# Shaping an antibody against a HicB-like antitoxin

The target is a protein from Eubacteriales containing a HicB-like antitoxin domain.

Target sequence: MKFIYPAVFSKTDDGSYQGYFPDLECCYAKGDTLEDAVDDANEAAYNWISLELSEEDCSLPSVSDISDMNLKEGDIVRNISVNIRFYEGWDE

Starting antibody Fv: VH: QVQLVQSGAEVKKPGASVKVSCKASGYTSPNYSDNWVRQAPRQGLEWMGMIRGKYGSTRYAQKFKDRVTMTRDTSTSTVYMELSSLRSEDTAVYYCARLEWDYEMTVRSYWGQGTLVTVSS VL: DIVMTQTPLSLSVTPGQPASISCRSSESVRLSRRQNLLYWYLHKPGQPPQLLIYLADNRASGVPDRFSGSGSGTDFTLKISRVEAEDVGVYYCMQMLKLPYTFGGGTKVEIK

A model of the two together, with the target as the first chain:
């Protein structure tokens, strides 16, 4: 299954990048470049969603609209796409 | 800048229910969760469950799942925790705690003052 | 449930001396290569718990720089470079990776 959540990336004072997901609690990302931060965000979101889906009473967050984000000049919004493969028993 | 104010102490008999309120005031991040944590006498901290921020979905620790209900009234900025079928082991201080995260990668934690619930015959 | 094990259970420290508290989780609390969902709280007498360290190694707002966190995966450490009287209380680690969220058993720090 494919899941998509927006992430917001900002350049820090040391020239690196940091990111967060408005909809995924405490799910952050860091990288020396934007590409590194996006890759870190993808790994973080994959694990976050996988753990949430493993719960008996799972309920994934709704996806925020861009108007609900606290964006500042220079912020970069990326949709992070996560593909999660379910095992055969998940449909039972 | 967020302040959490809880309802007052309660004394209950076994088998009763208690509903603790937690009113938030001040500015908060749009990204937050409200958690309930308790501490029994001479014990550590125990997470009971949470309500996730904007969407209000609840998650309960399995230990409390059959006895706890957490609700939110957005019009009054108040969250509630109701624990039913009380036993003497439920005597504890109950805390509400708000966890915020934001675009600056800052995590903030705000706690209410605590509500003592005493369960005795 | 992820079990969080703290050592030592209590610590008596001469003022001005360092202190070190260990937290070990029964499963990895790592969300990604760079992020561990591990938090440190201080519960002072008569006060609610307060956040010291978030995401293993980030100091919360208003927390003195004598506090530092480190570690990853299953092994984490809180260090206090020079213990002061105001640092007395019970320190808890907490994981927020997998439900139910769990605290360590606590480490009581007192002045000798």
């Amino acid at each position: 299954m494919k899941f998509i959540y927006p992430a917001v990336f900002s350049k820090t004072d040391d020239g690196s990048y940091q990111g967060y997901f408005p909809d995924l609690e405490c799910c952050y990302a860091k990288g020396d470049t934007l590409e590194d931060a996006v890759d870190d965000a993808n790994e973080a979101a994959y694990n976050w969603i996988s753990l949430e889906l493993s719960e008996e009473d799972c309920s994934l967050p709704s996806v925020s609209d861009i108007s609900d984000m606290n964006l500042k000049e220079g912020d970069i919004v990326r949709n992070i796409s996560v593909n999660i493969r379910f095992y055969e028993g998940w449909d039972e | 800048q967020v302040q959490l104010v809880q309802s007052g102490a309660e004394v209950k008999k076994p088998g009763a229910s208690v509903k603790v309120s937690c009113k938030a005031s001040g500015y908060t991040s749009p990204n937050y969760s409200d958690n309930w944590v308790r501490q029994a006498p001479r014990q550590g901290l125990e997470w009971m469950g949470m309500i996730r921020g904007k969407y209000g979905s609840t998650r309960y620790a399995q230990k409390f799942k059959d006895r706890v209900t957490m609700t939110r009234d957005t019009s009054t900025s108040t969250v509630y925790m109701e624990l039913s079928s009380l036993r003497s082991e439920d005597t504890a201080v109950y805390y509400c705690a708000r966890l915020e995260w934001d675009y600056e990668m800052t995590v903030r934690s705000y706690w209410g003052q605590g509500t003592l619930v005493t369960v005795s015959s | 449930d992820i079990v969080m094990t703290q050592t030592p259970l209590s610590l008596s420290v001469t003022p001005g001396q360092p202190a070190s508290i260990s937290c070990r989780s029964s499963e990895s609390v790592r969300l990604s290569r760079r992020q561990n969902l591990l938090y440190w709280y201080l519960h002072k007498p008569g006060q609610p718990p307060q956040l010291l360290i978030y995401l293993a190694d980030n100091r919360a707002s208003g927390v003195p720089d004598r506090f530092s966190g480190s570690g990853s995966g299953t092994d984490f450490t809180l260090k206090i470079s020079r213990v002061e009287a105001e640092d007395v209380g019970v320190y808890y680690c907490m994981q927020m990776l997998k439900l139910p969220y769990t605290f360590g058993g606590g480490t009581k720090v007192e002045i000798k």

The site spans strand residues Tyr20, Tyr28 and Lys30, the loop from Phe21 to Cys27, a helical face from Asp40 to Glu52, and the acidic loop that follows. Binder residues are marked VH or VL and numbered sequentially along each chain; unmarked residues belong to the target. Both the structures and the binding outcomes judged from their interfaces are computed, not measured.

## Step 1

Problem: VH tyrosine 103 to proline comes with VL leucine 37 to glutamine. The tyrosine rests against Tyr20, Asn70 and Lys72, while the leucine grazes Cys26. How does the variant compare with the start?

Solution: It is predicted to bind more tightly and becomes the working design. The proline keeps only the Tyr20 contact, and the glutamine hydrogen-bonds to the Cys26 backbone. Either that bond or a stiffer CDR-H3 could be responsible.

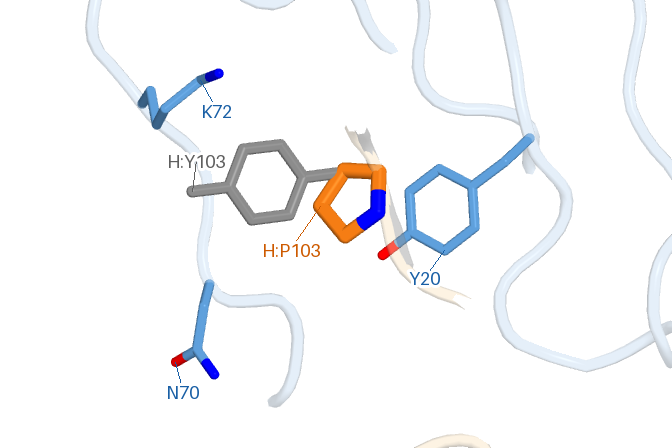
VH tyrosine 103 (gray) to proline (orange), with target Tyr20, Asn70 and Lys72 (blue). Throughout, dashed lines are the polar contacts of just the one model drawn; the discussion ignores those that don't recur across predictions.

## Step 2

Problem: VH Arg52 pairs with Glu52, and VL Leu31 nestles among Cys27, Ala44, Asn47 and Trp48. What follows from VH arginine 52 to glutamine with VL leucine 31 to tryptophan?

Solution: The pair is predicted to impair binding severely and is dropped. No reliable complex emerges, so lost charge pairing and crowding by tryptophan are only possibilities.

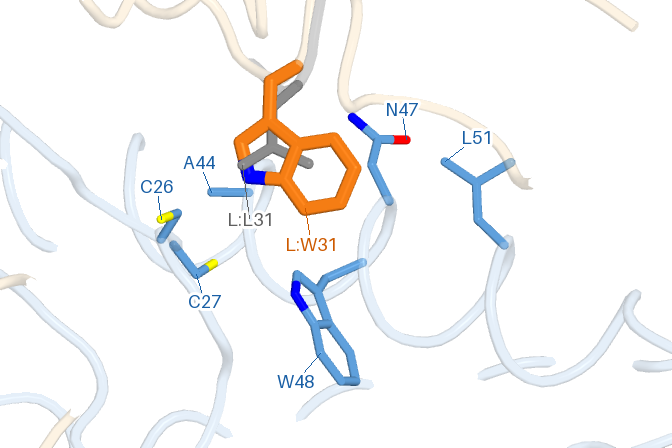
VL leucine 31 to tryptophan, with Cys27, Ala44, Asn47 and Trp48.

## Step 3

Problem: The mutations are VH aspartate 102 to glycine and VL leucine 99 to threonine. The aspartate's backbone hydrogen-bonds to Tyr28, and the leucine lies against Glu55. What happens?

Solution: The change is computed to be strongly favorable, and both mutations are kept. Glycine preserves the Tyr28 bond, the VH Thr106 backbone adds another, and VL Thr99 hydrogen-bonds to Glu55. Glycine may let the loop settle, and a hydroxyl plausibly suits a carboxylate better than leucine does.

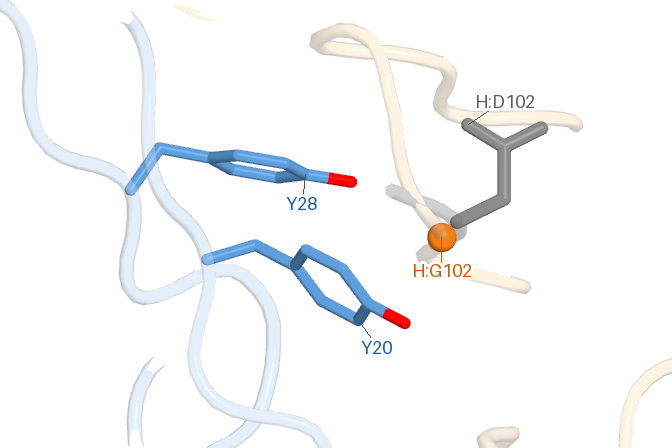
VH aspartate 102 to glycine, with Tyr20 and Tyr28.

## Step 4

Problem: VL Gln35 leans on Tyr28. What does VL glutamine 35 to isoleucine do?

Solution: It is predicted to improve binding and joins the working design. Isoleucine contacts Ala29 and Lys30 as well as Tyr28, suggesting that a branched, nonpolar side chain covers this strand better.

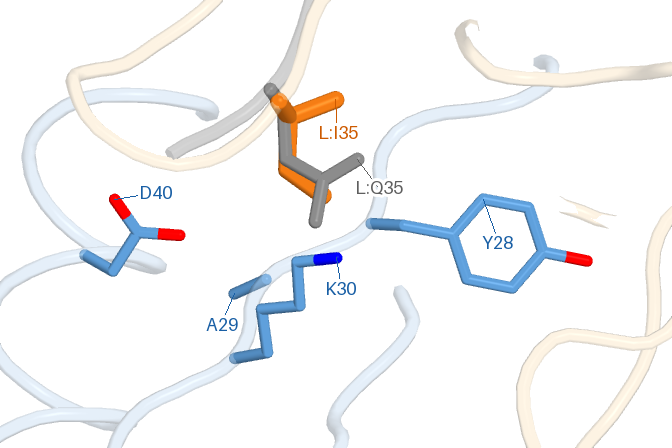
VL glutamine 35 to isoleucine, with Tyr28, Ala29 and Lys30.

## Step 5

Problem: VH arginine 52 to tyrosine accompanies VL serine 32 to tyrosine. The arginine forms a salt bridge with Glu52; the serine hydrogen-bonds to Asp40 and touches Glu43 and Ala44. How do the tyrosines fare?

Solution: The variant is predicted to bind far more weakly and is discarded. VL Tyr32 keeps the serine's partners and adds Asn47, but VH Tyr52 only skims Glu25 and Trp48, and VH Tyr55 loses contacts. The missing salt bridge is a likely cause, though neither mutation is isolated.

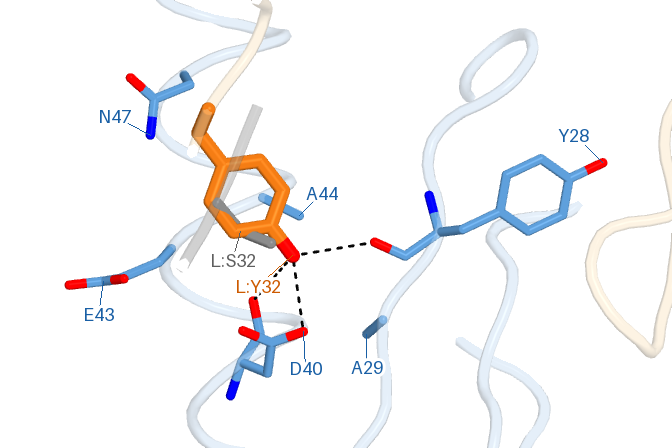
VL serine 32 to tyrosine, with Asp40, Glu43, Ala44 and Asn47.

## Step 6

Problem: VH Tyr55 lies along Pro61 and Ser62, hydrogen-bonding to Asp23 and the Ser62 backbone. What is the effect of VH tyrosine 55 to asparagine?

Solution: Predicted binding is about the same, and tyrosine stays. Asparagine merely brushes Ser59, Leu60 and Pro61, so the contacts do not explain this tolerance.

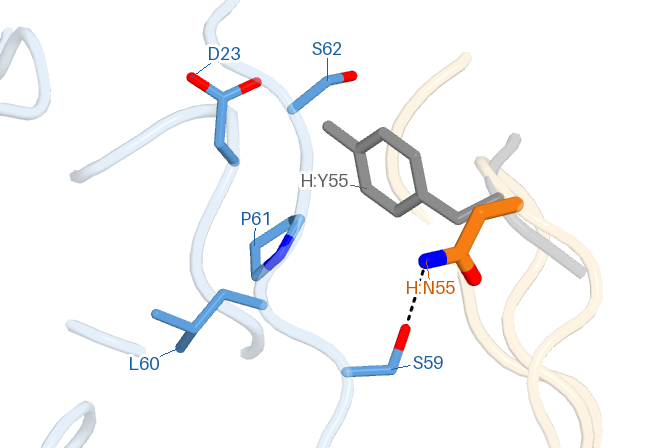
VH tyrosine 55 to asparagine, with Asp23, Pro61 and Ser62.

## Step 7

Problem: VH glycine 102 to proline is paired with VL leucine 31 to aspartate. The glycine's backbone bonds to Tyr28, and the leucine sits between Cys27 and the helix. What results?

Solution: The pair is computed to be highly unfavorable and is rejected. The binder's placement is uncertain. Proline may distort CDR-H3, or aspartate may bury a charge beside Ala44 and Trp48.

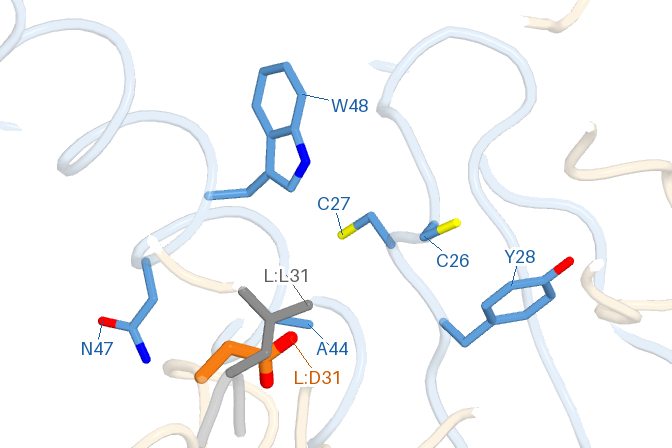
VL leucine 31 to aspartate, overlaid on the working design's pose, with Cys27, Ala44 and Trp48.

## Step 8

Problem: VH Pro103 touches Tyr20, while VL Arg34 contacts Lys30 and Asp40 and forms a salt bridge with Asp32. What of VH proline 103 to glycine with VL arginine 34 to tyrosine?

Solution: The pair is computed to be neutral, and neither is adopted. Glycine hardly reaches Tyr20, and tyrosine retains Lys30 and Asp40 without the salt bridge. New hydrogen bonds elsewhere, including VL Tyr101 to Glu25, may compensate.

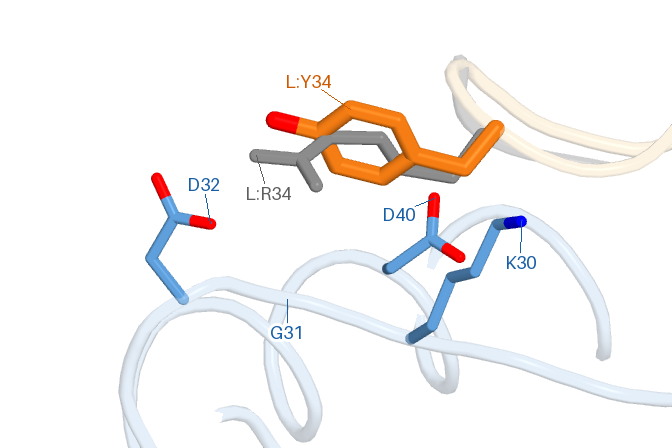
VL arginine 34 to tyrosine, with Lys30, Asp32 and Asp40.

## Step 9

Problem: VL arginine 30 to tyrosine comes with VL leucine 97 to threonine. The arginine grazes Glu43, and the leucine rests on Leu51. How does binding respond?

Solution: These mutations are predicted to impair binding and are set aside. The tyrosine finds no lasting partner, the threonine scarcely meets Leu51, and VL Leu31 and VL Arg34 both lose contacts. Reduced hydrophobic packing or a shifted CDR-L1 could account for this.

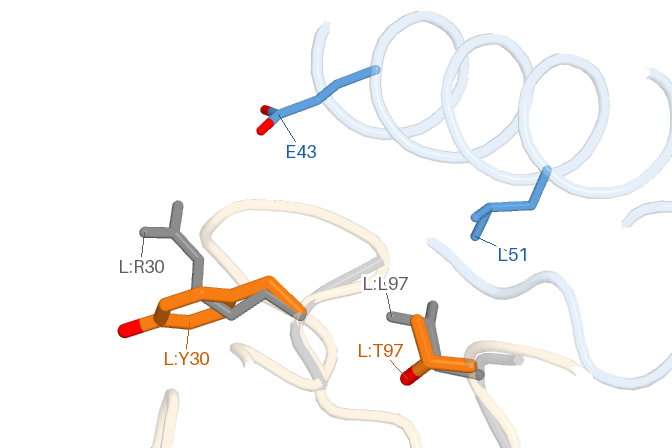
VL leucine 97 to threonine and VL arginine 30 to tyrosine, with Glu43 and Leu51.

## Step 10

Problem: VL Tyr39 sits just within reach of Cys26. What does VL tyrosine 39 to tryptophan do?

Solution: Predicted binding holds level, so tyrosine remains. The larger ring settles against Cys26, apparently adding too little to matter.

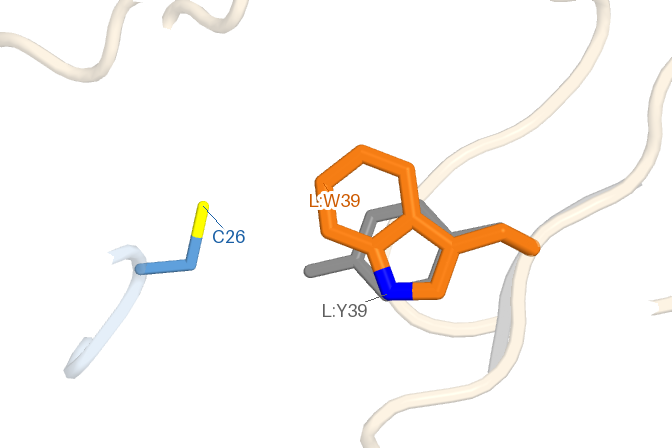
VL tyrosine 39 to tryptophan, with Cys26.

## Step 11

Problem: VH Trp101 contacts Leu24, Glu25, Cys26 and Tyr28 and hydrogen-bonds to the backbone at Phe21, Pro22 and Leu24. What follows from VH tryptophan 101 to methionine?

Solution: The variant is predicted to bind more weakly, and tryptophan is retained. Methionine still touches Glu25, Cys26 and Tyr28 but makes none of those bonds. The loop probably favors the indole's combination of a broad surface and an NH donor.

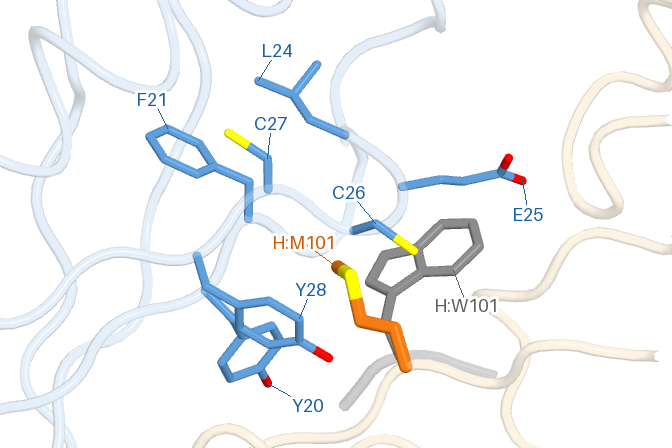
VH tryptophan 101 to methionine, with Phe21, Leu24, Glu25, Cys26 and Tyr28.

## Step 12

Problem: VH Ser57 brushes Ser59, while VL Ser32 bonds to Asp40 beside Glu43 and Ala44. How does VH serine 57 to tyrosine with VL serine 32 to glycine fare?

Solution: Computed binding is essentially unchanged, and the working design stands. Tyrosine lies against Ser59, while glycine gives up the Asp40 bond. A new backbone bond from VL Arg33 to Asp40 may help offset the loss.

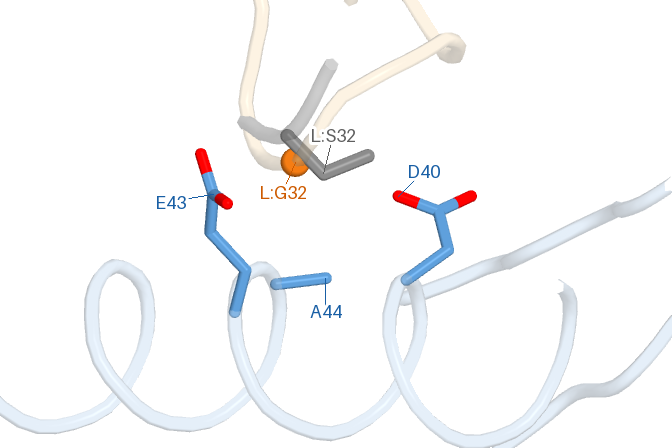
VL serine 32 to glycine, with Asp40, Glu43 and Ala44.

## Step 13

Problem: VH methionine 105 to tyrosine accompanies VL arginine 34 to asparagine. The methionine spans Gln18, Tyr28 and Lys30; the arginine engages Lys30, Asp32 and Asp40. What happens?

Solution: No clear change in binding is predicted, and neither mutation is kept. Tyrosine holds Gln18 and Tyr28. Asparagine trades the Asp32 salt bridge for a bond to the Lys30 backbone, perhaps an even exchange.

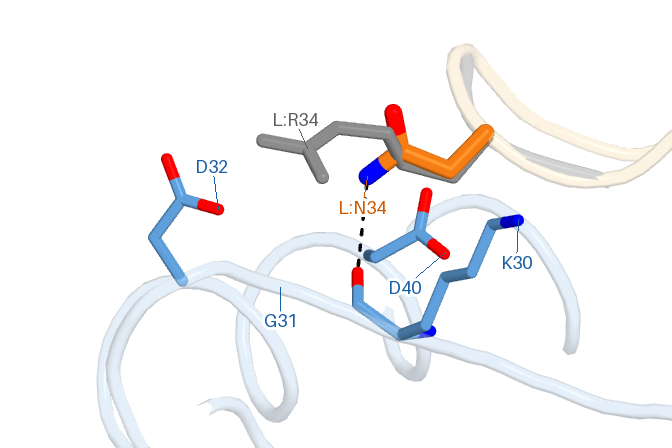
VL arginine 34 to asparagine, with Lys30, Asp32 and Asp40.

## Step 14

Problem: VH Glu104 forms a salt bridge with Lys72, as VL Arg34 does with Asp32. What results from VH glutamate 104 to glycine with VL arginine 34 to aspartate?

Solution: The combination is computed to be unfavorable and is dropped. Both bridges disappear, as does one between VH Lys65 and Glu56, and the new aspartate sits near Asp40. Repulsion may compound the lost pairings.

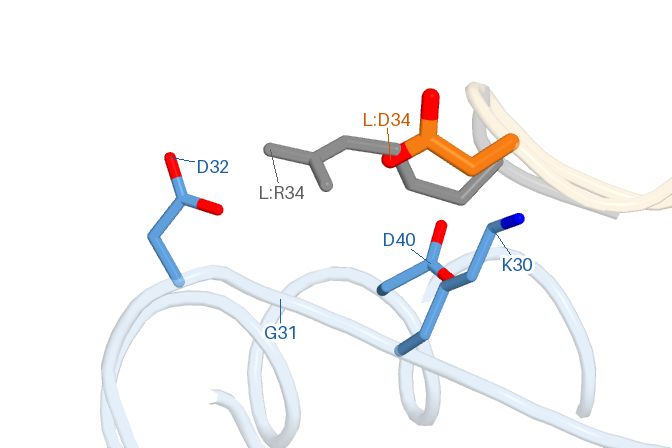
VL arginine 34 to aspartate, with Lys30, Asp32 and Asp40.

## Step 15

Problem: VL Tyr101 makes glancing contact with Glu25. What is the effect of VL tyrosine 101 to histidine?

Solution: The mutation is computed to be neutral and is not adopted. Histidine has no consistent target contact, and there was probably little to lose.

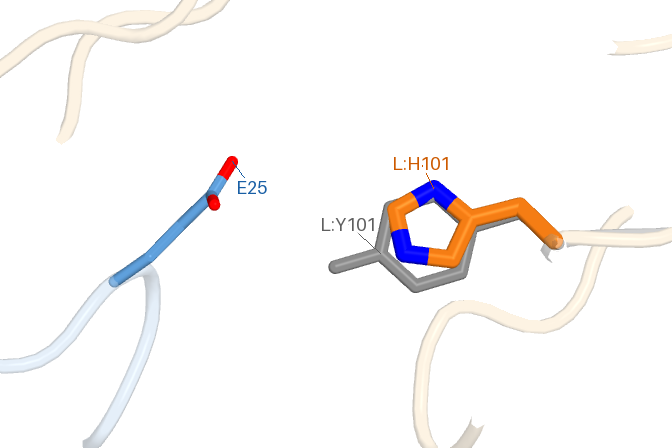
VL tyrosine 101 to histidine, with Glu25.

## Step 16

Problem: VL Ser32 hydrogen-bonds to Asp40 and touches Glu43 and Ala44. What does VL serine 32 to glycine do alone?

Solution: The variant is predicted to bind about as tightly, and serine stays. Glycine only skims those residues, suggesting that the hydroxyl is dispensable.

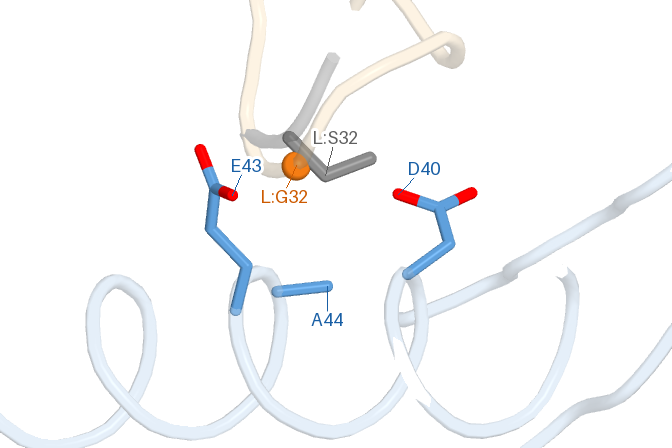
VL serine 32 to glycine, with Asp40, Glu43 and Ala44.

## Step 17

Problem: VL Thr99 hydrogen-bonds to Glu55. How does VL threonine 99 to histidine compare?

Solution: Predicted binding is similar, so threonine remains. Histidine also bonds to Glu55 and rests against it, so either polar side chain seems to serve.

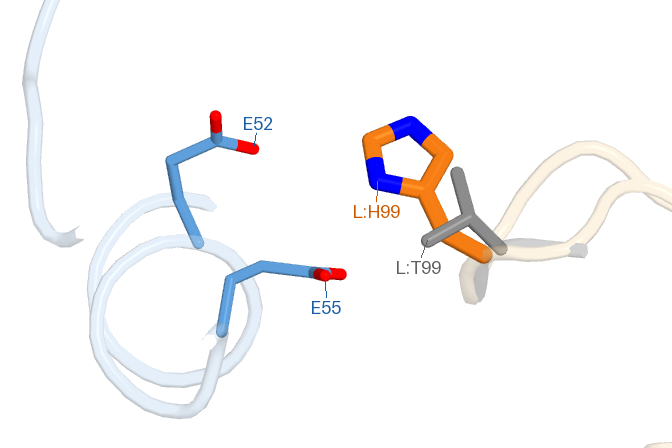
VL threonine 99 to histidine, with Glu52 and Glu55.

## What the target wants

The best design is the working design from step 4, predicted to bind far more tightly than the start. It carries VH Gly102, VH Pro103, VL Ile35, VL Gln37 and VL Thr99.

Final sequence: VH: QVQLVQSGAEVKKPGASVKVSCKASGYTSPNYSDNWVRQAPRQGLEWMGMIRGKYGSTRYAQKFKDRVTMTRDTSTSTVYMELSSLRSEDTAVYYCARLEWGPEMTVRSYWGQGTLVTVSS VL: DIVMTQTPLSLSVTPGQPASISCRSSESVRLSRRINQLYWYLHKPGQPPQLLIYLADNRASGVPDRFSGSGSGTDFTLKISRVEAEDVGVYYCMQMLKTPYTFGGGTKVEIK

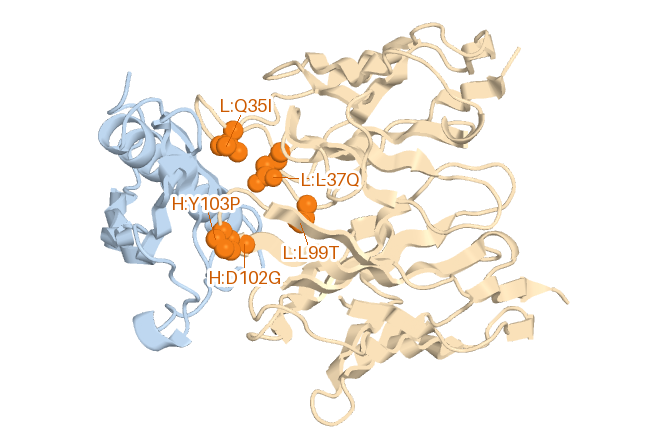
The final complex, with the target pale blue, the binder pale orange and the mutated side chains as orange spheres.

The predictions favor tryptophan at VH 101 against the Phe21 to Cys27 loop and isoleucine at VL 35 on the adjoining strand, each supported by a single mutation. With less certainty, paired mutations point to arginine at VH 52 for Glu52, leucines at VL 31 and VL 97 against the helix, glycine at VH 102, and hydrogen-bonding side chains at VL 37 and VL 99.

There is more latitude at VH 55, VH 103 and VH 105, while VL 32 accepts glycine and VL 34 accepts tyrosine or asparagine. The predictions disfavor methionine at VH 101 and, on paired evidence, removing the charge at VH 52, placing a bulky or acidic residue at VL 31, putting proline at VH 102, or bringing an acid at VL 34 close to Asp40.